The target is an SRPBCC family protein from Actinomycetota.

Target sequence: MSKLQREIEIEASPDRVYDVLADPSCLGDWVTIQEELEEAPEGDLEPGARLRQRMKVAGRRFHLSWTVIEAKRPERIVWEGRGPMGSKAKATYQLSADGGGTRFSYCNEYGLPGGPAGRLASRAILAASGREADRTLKRLKRLVEARSG

Starting minibinder sequence: NNLTDEESRRLLREAIEETEDILAEFREQAAQVKTADELEEVADDAVSRLEDVLREFGAQVDNDDLYDQAQQRVTNAIFSIAREFREWVENQ

This is the structural model for those sequences.
Amino acid sequence: MSKLQREIEIEASPDRVYDVLADPSCLGDWVTIQEELEEAPEGDLEPGARLRQRMKVAGRRFHLSWTVIEAKRPERIVWEGRGPMGSKAKATYQLSADGGGTRFSYCNEYGLPGGPAGRLASRAILAASGREADRTLKRLKRLVEARSG
Amino acid sequence: NNLTDEESRRLLREAIEETEDILAEFREQAAQVKTADELEEVADDAVSRLEDVLREFGAQVDNDDLYDQAQQRVTNAIFSIAREFREWVENQ
């Protein structure tokens, strides 16, 4: 599994950050690569809840289906995902209080089957992900801080 | 970070040309290999060079649209290498 990890500071409480992260209707406001939210859980985010998206990355469109594996307000959300051609993903959102704000750890893991060819293709996904993750996190920070100010 | 638009576009053209050159070199080398292990070594080298192209471009140019263009080209080249690796193995 290839891994992309970032950490940012958000000037809002962990509960307020968690509210945005756990609200699927907000995803289009901060996840830069999401073109459409196709299916989303209703109500509180609980383990087993399902979400489906159409994404666009580096000129390519694909669908991801996610299941919540862990949701511990306001500290942690873990998603397990499936994509095209047997791909697997895991997204971990980790929050901790830091002064009057939140330290947010954003970790995505990606795996493609197919041995050496899969490993090479995973490097393409990593190459496509870094700047988009930075943009996504900037949008998240702005979105949460605007709602809190 | 303080590059003119013209300088930034020049750097984009250079990154795209380098990406195309690396991919072409991969294809020439791939035609000469005899084993999957040899092909994997050639592919790993080409992908590493492509990763460097994008990293170096991003370090020089702070423009999201131009970065997206370079990223798309580099990413597509890496996917092409992966696909061609799989096809080579399947035809043995």

Every structure and outcome here comes from computational prediction, not from measurement at the bench.

## Trial 1: S48A

We begin with S48A, in the binder's second helix, which is predicted to be harmless. The serine forms a hydrogen bond with the target's R123, whereas alanine has no hydroxyl and only grazes it. That bond seems dispensable, perhaps because the binder's D44 and E51 already hold the same arginine through salt bridges. The starting design remains the current lead.

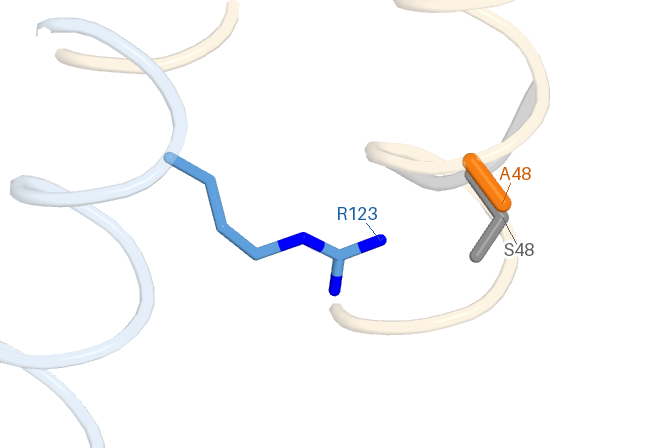
S48A beside the target's R123, with the old side chain in gray, the new one in orange and the target residue in blue. Only one of the repeated predictions is pictured each time, with dashes for its possible hydrogen bonds; a bond that most other predictions lack is treated as absent in the text.

## Trial 2: D68Q and Q72R

Next come D68Q and Q72R, together in the binder's third helix, and predicted affinity increases. Position 68 gives up a salt bridge with the target's R135 and finds no lasting partner. Position 72, previously unengaged, now brushes the target's loop at A58 and G59. Elsewhere, the backbone of binder V61 gains a hydrogen bond to target R131, while binder Q71 loses one to the backbone of target A127. We cannot credit either mutation alone, and both are carried forward.

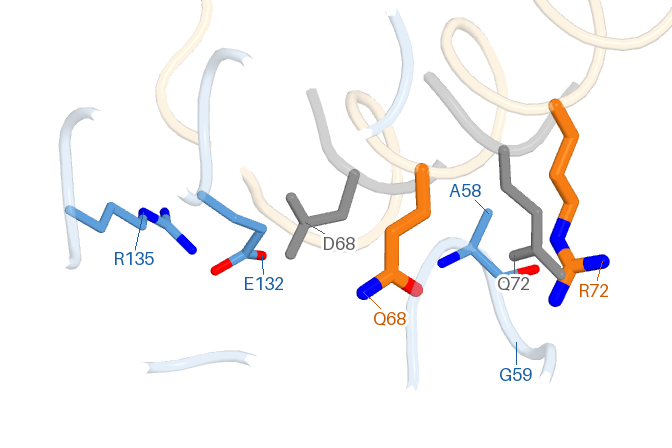
D68Q and Q72R, with the target's A58, G59, E132 and R135.

## Trial 3: F79L

With F79L, further along the third helix, the design ranks about level with the current lead. Phenylalanine rests against the target's A121, A124 and I125. The smaller leucine keeps the alanines but no longer reaches I125, which suggests that this contact adds little. We keep F79.

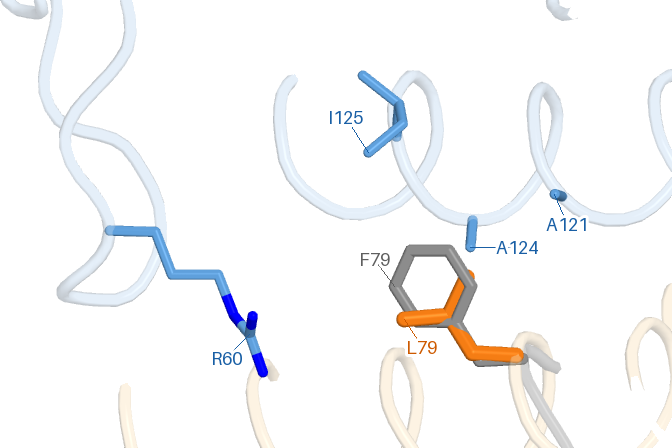
F79L near target residues R60, A121, A124 and I125.

## Trial 4: V47P

V47P, within the second helix, is predicted to be very harmful. Valine lies against the target's L120 and R123, and proline retains only L120. Binder V61 also loses its backbone hydrogen bond to target R131, although binder Q71 regains its bond to target A127. Proline lacks the amide hydrogen that a helix relies on, so the likely problem is a disturbed helix as well as lost packing. Valine stays.

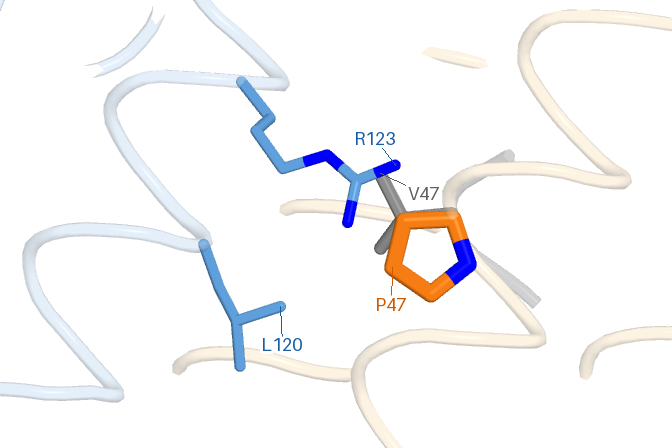
V47P opposite the target's L120 and R123.

## Trial 5: T75A

When we make T75A, in the middle of the third helix, predicted affinity decreases. Threonine sits against the target's A124, while alanine makes only glancing contact with A124 and A128. Those target side chains are just methyl groups, so the binder probably has to supply enough bulk to close the gap. The mutation is dropped.

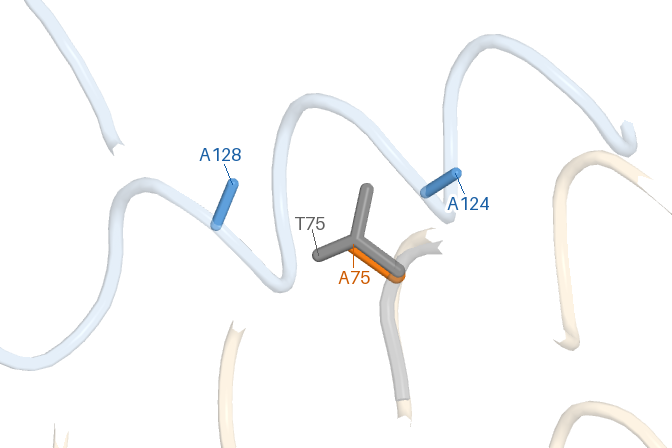
T75A with target residues A124 and A128.

## Trial 6: D64Q

D64Q, at the start of the third helix, is predicted to be helpful. Aspartate forms salt bridges with the target's R131 and R135. Glutamine instead hydrogen bonds to R131 and E132 and lies along R135. Meanwhile, binder T75 loses its packing against target A124.

Why might a neutral residue do better beside arginines? This target patch also contains the acidic E132, and a longer amide that both donates and accepts hydrogen bonds plausibly suits the mixed charges. D64Q joins the current lead.

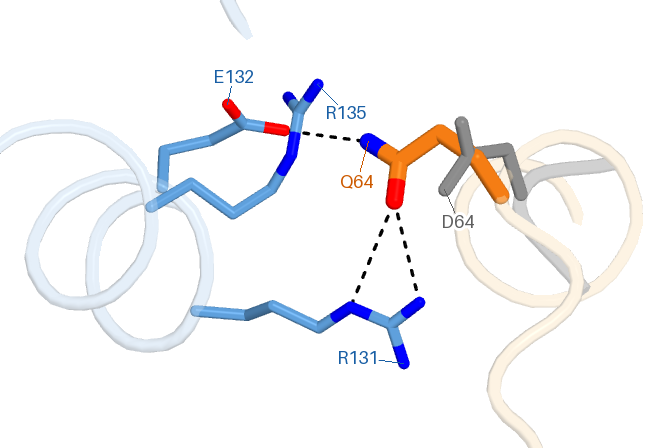
D64Q among the target's R131, E132 and R135.

## Trial 7: F79I

We return to position 79 with F79I, and predicted affinity is essentially unchanged. In the current lead, the ring touches the target's R60, A121 and A124, of which isoleucine reaches only A124. Binder L54 picks up contact with target A127, and binder V47 loses contact with target L120. As with leucine, an aromatic ring looks optional, but replacing it brings no gain, so F79 stays.

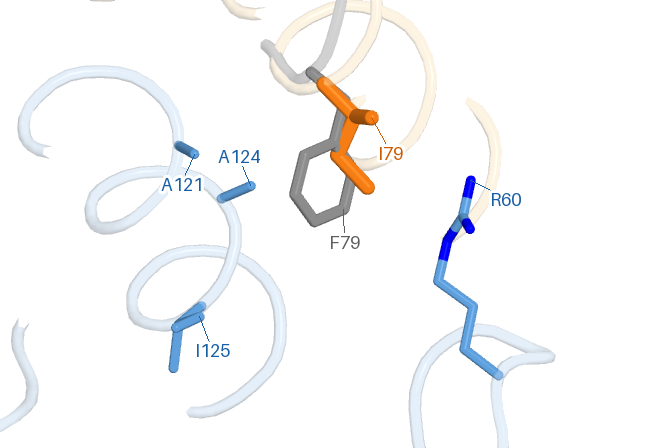
F79I alongside the target's R60, A121, A124 and I125.

## Trial 8: A82V

One turn further along the third helix, A82V ranks far worse than the current lead. Alanine nestles against the target's L120 and A121. Valine keeps those contacts and adds target A117, which binder R86 now touches too. The contacts alone do not explain such a drop. One possibility is that a branched side chain crowds a spot where the helices approach closely. We keep alanine.

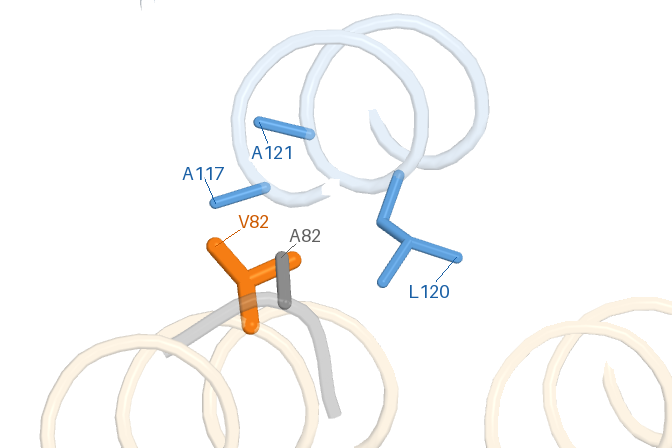
A82V facing target residues A117, L120 and A121.

## Trial 9: A82L

With A82L at the same position, predicted affinity decreases sharply. Leucine still meets the target's L120 and A121, but packing is lost between binder A43 and target L120, binder V47 and target R123, and binder Q71 and target A128. Binder E51 does gain contact with target A127.

Leucine is comfortable in helices, so the simplest explanation covering both it and valine is size: extra bulk here probably wedges the surfaces apart. A82 is retained.

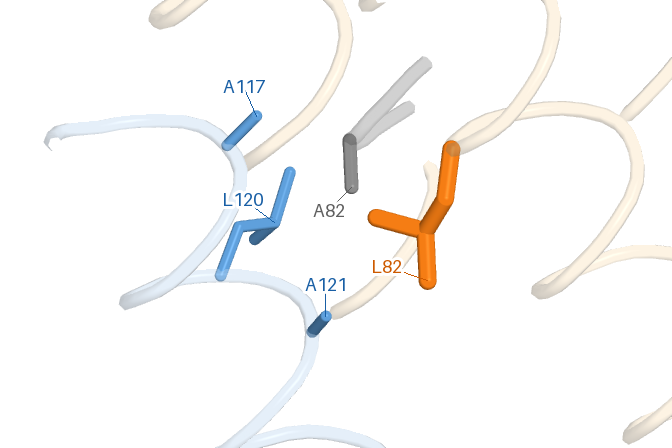
A82L with the target's A117, L120 and A121.

## Trial 10: Q71A

Q71A shortens a side chain in the third helix, and the design ranks better. Glutamine touches the target's A58 and A128 and hydrogen bonds to their backbones, while alanine simply rests on A58.

Now look at the neighbors. Binder Q68 gains hydrogen bonds to the target's E132 and A58 backbone, and binder R72 trades its packing against A58 for a hydrogen bond to the backbone of target G59. The smaller residue may let them settle against the target's loop. Q71A enters the current lead.

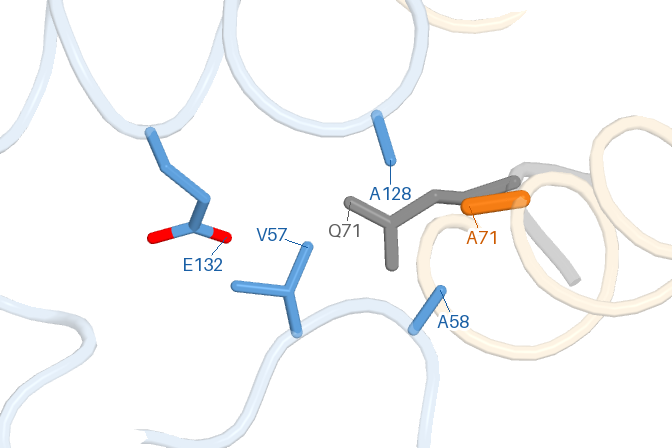
Q71A near target residues V57, A58, A128 and E132.

## Trial 11: E51I

Back in the second helix, E51I is predicted to be harmless. A salt bridge with the target's R123 gives way to nonpolar contact with R123 and A127. Binder A82 shifts its contact from target L120 to A117, and binder F85 lets go of A117. The new packing may roughly offset the lost charge pair. The current lead keeps E51.

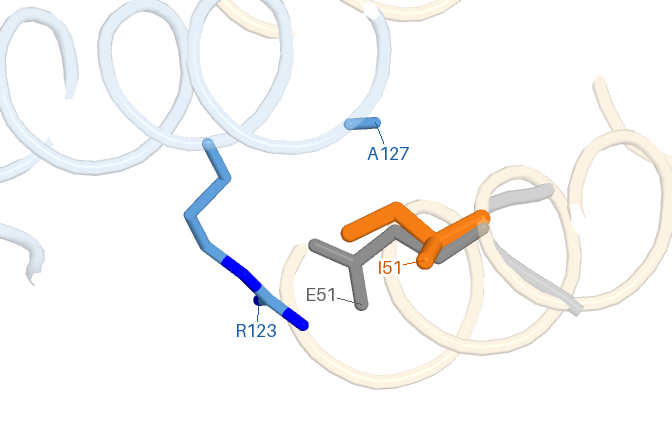
E51I beside the target's R123 and A127.

## Trial 12: D44G and I78L

This trial combines D44G in the second helix with I78L in the third, and the pair is predicted to be strongly harmful. Aspartate's salt bridge with the target's R123 disappears, leaving glycine hardly in contact with L120 and R123. Leucine touches target A124, as isoleucine does. Binder R72 loses its bond to target G59, and binder T75 loses its hold on target R60 and A124.

Glycine may loosen the helix, or leucine's different shape may shift the fit, and this trial cannot separate the two. Neither mutation is kept.

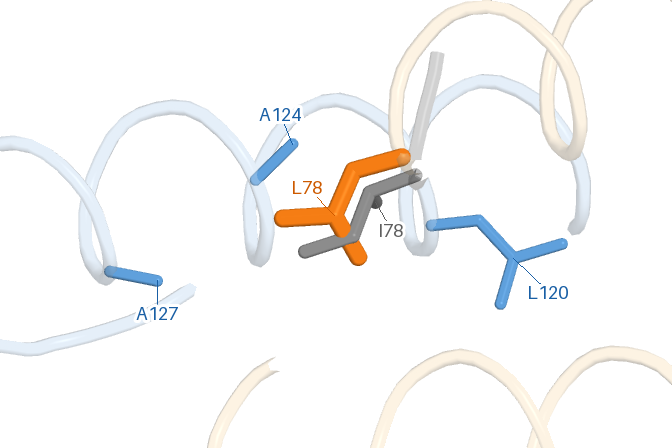
I78L with target residues L120, A124 and A127.

## Trial 13: E40Y

E40Y, early in the second helix, leaves the ranking about where it is. Glutamate touches the target's P116 and forms a salt bridge with R119. Tyrosine gives up that bridge and lies against P116 and L120. Binder R86 gains contact with target A117, while binder V47 loses target L120. This end of the site appears to accept either charge pairing or a ring on its nonpolar surface. E40 stays.

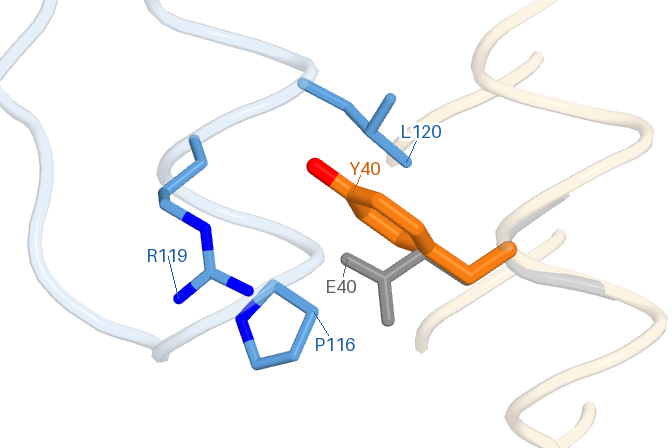
E40Y next to the target's P116, R119 and L120.

## Trial 14: T75N and F79L

With T75N and F79L together in the third helix, the design ranks worse. Threonine hydrogen bonds to the target's R60 and contacts A124 and A128. Asparagine stays on A124 and bonds to its backbone, but loses the others, and leucine at 79 also loses R60. Binder R72 swaps its bond to target G59 for contact with A58, and binder L54 gains target A127 and A128.

F79L alone is neutral in trial 3, so suspicion falls on T75N, although that comparison uses an earlier lead. We discard both.

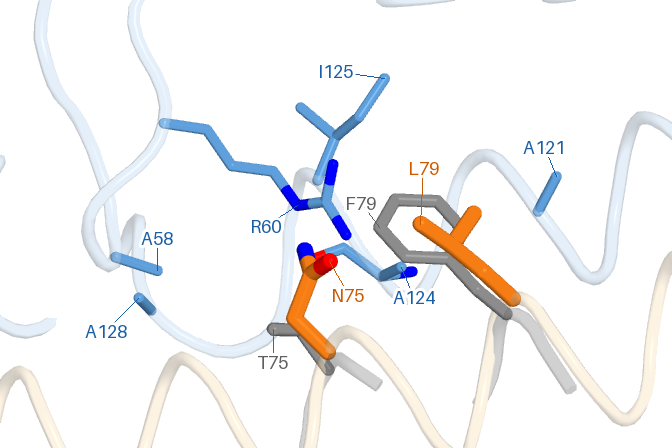
T75N and F79L amid the target's A58, R60, A121, A124, I125 and A128.

## Trial 15: D44Y

Predicted affinity holds steady with D44Y, in the second helix. The salt bridge to the target's R123 is replaced by a hydrogen bond to R119 and packing against L120. So that bridge appears replaceable, at least when the new residue makes contacts of its own, and we should be wary of blaming trial 12 on its loss alone. The current lead is unchanged.

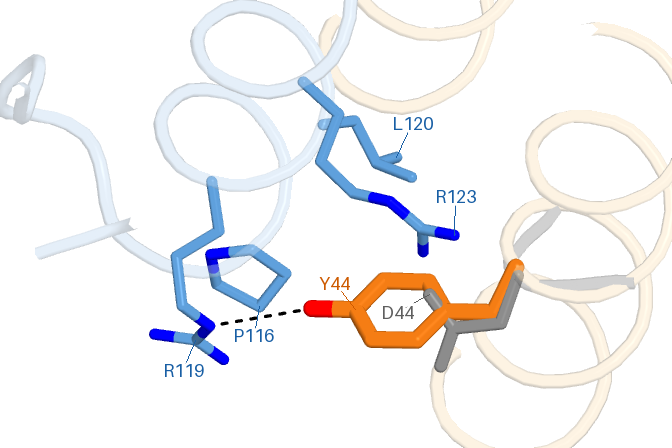
D44Y with target residues P116, R119, L120 and R123.

## Trial 16: D62N and F85N

D62N, in the loop before the third helix, and F85N, late in that helix, are together predicted to be harmless. Position 62 bonds to the target's R131 through its backbone, which asparagine does as well. At 85, phenylalanine covers the target's P116, A117 and L120, while asparagine touches only L120. The ring's wider coverage seems to matter little, unless the mutations offset each other. Neither is carried forward.

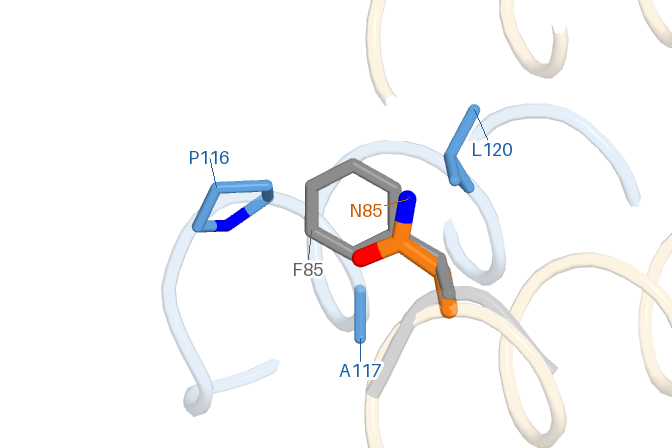
F85N opposite the target's P116, A117 and L120.

## Trial 17: F85V

F85V on its own ranks about the same as the current lead. Like asparagine, valine keeps the target's L120 and gives up P116 and A117. With no accompanying mutation, this is cleaner evidence that the predictions do not depend on a large ring here. F85 remains.

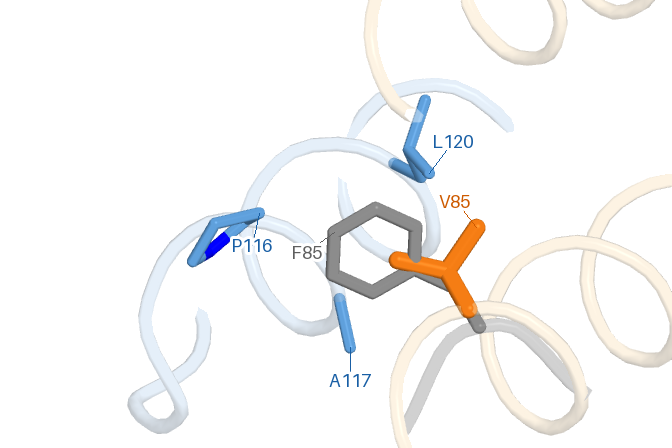
F85V near target residues P116, A117 and L120.

## What this target wants

The best design overall carries D64Q, D68Q, Q71A and Q72R. It ranks far better than the start, and its interface is predicted with confidence.

Final sequence: NNLTDEESRRLLREAIEETEDILAEFREQAAQVKTADELEEVADDAVSRLEDVLREFGAQVDNQDLYQQAARRVTNAIFSIAREFREWVENQ

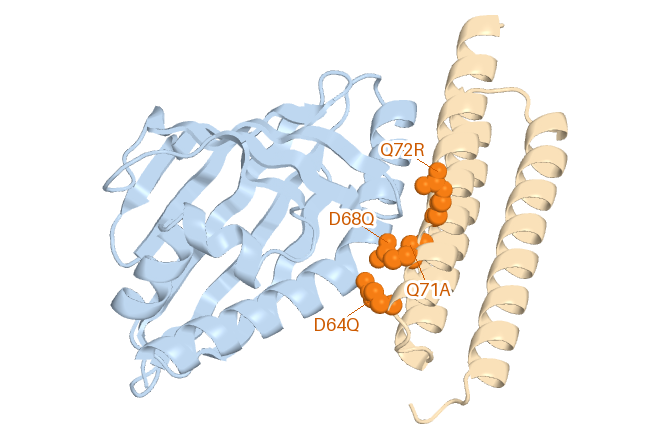
The whole final complex, with the target in pale blue, the binder in pale orange and the side chains that differ from the start as orange spheres.

The predictions favor two binder helices fitted closely against the target's alanine-rich helix, around L120, A121 and A124. Binder position 82 needs to stay small, with alanine far ahead of valine or leucine. At 75, threonine is the best residue tried, reaching the target's R60 as well as its helix. The binder's V47 and I78 supply nonpolar packing and are sensible to keep, though one is tested only with proline and the other only in a pair.

The predicted gains lie early in the third helix. They favor glutamine at 64, facing the mixed charges of the target's R131, E132 and R135, and alanine at 71, against the target's A58. Glutamine at 68 and arginine at 72 are favored as a pair, and in the final model both bond to the backbone of the target's loop.

Binder positions 40, 44, 48 and 51 can each give up a polar contact with the target's R119 or R123 at little predicted cost, in most cases with new packing in its place. Positions 79 and 85 accept smaller nonpolar side chains. What the predictions disfavor is bulk at 82, trimming 75 to alanine, proline at 47, and the combinations D44G with I78L and T75N with F79L.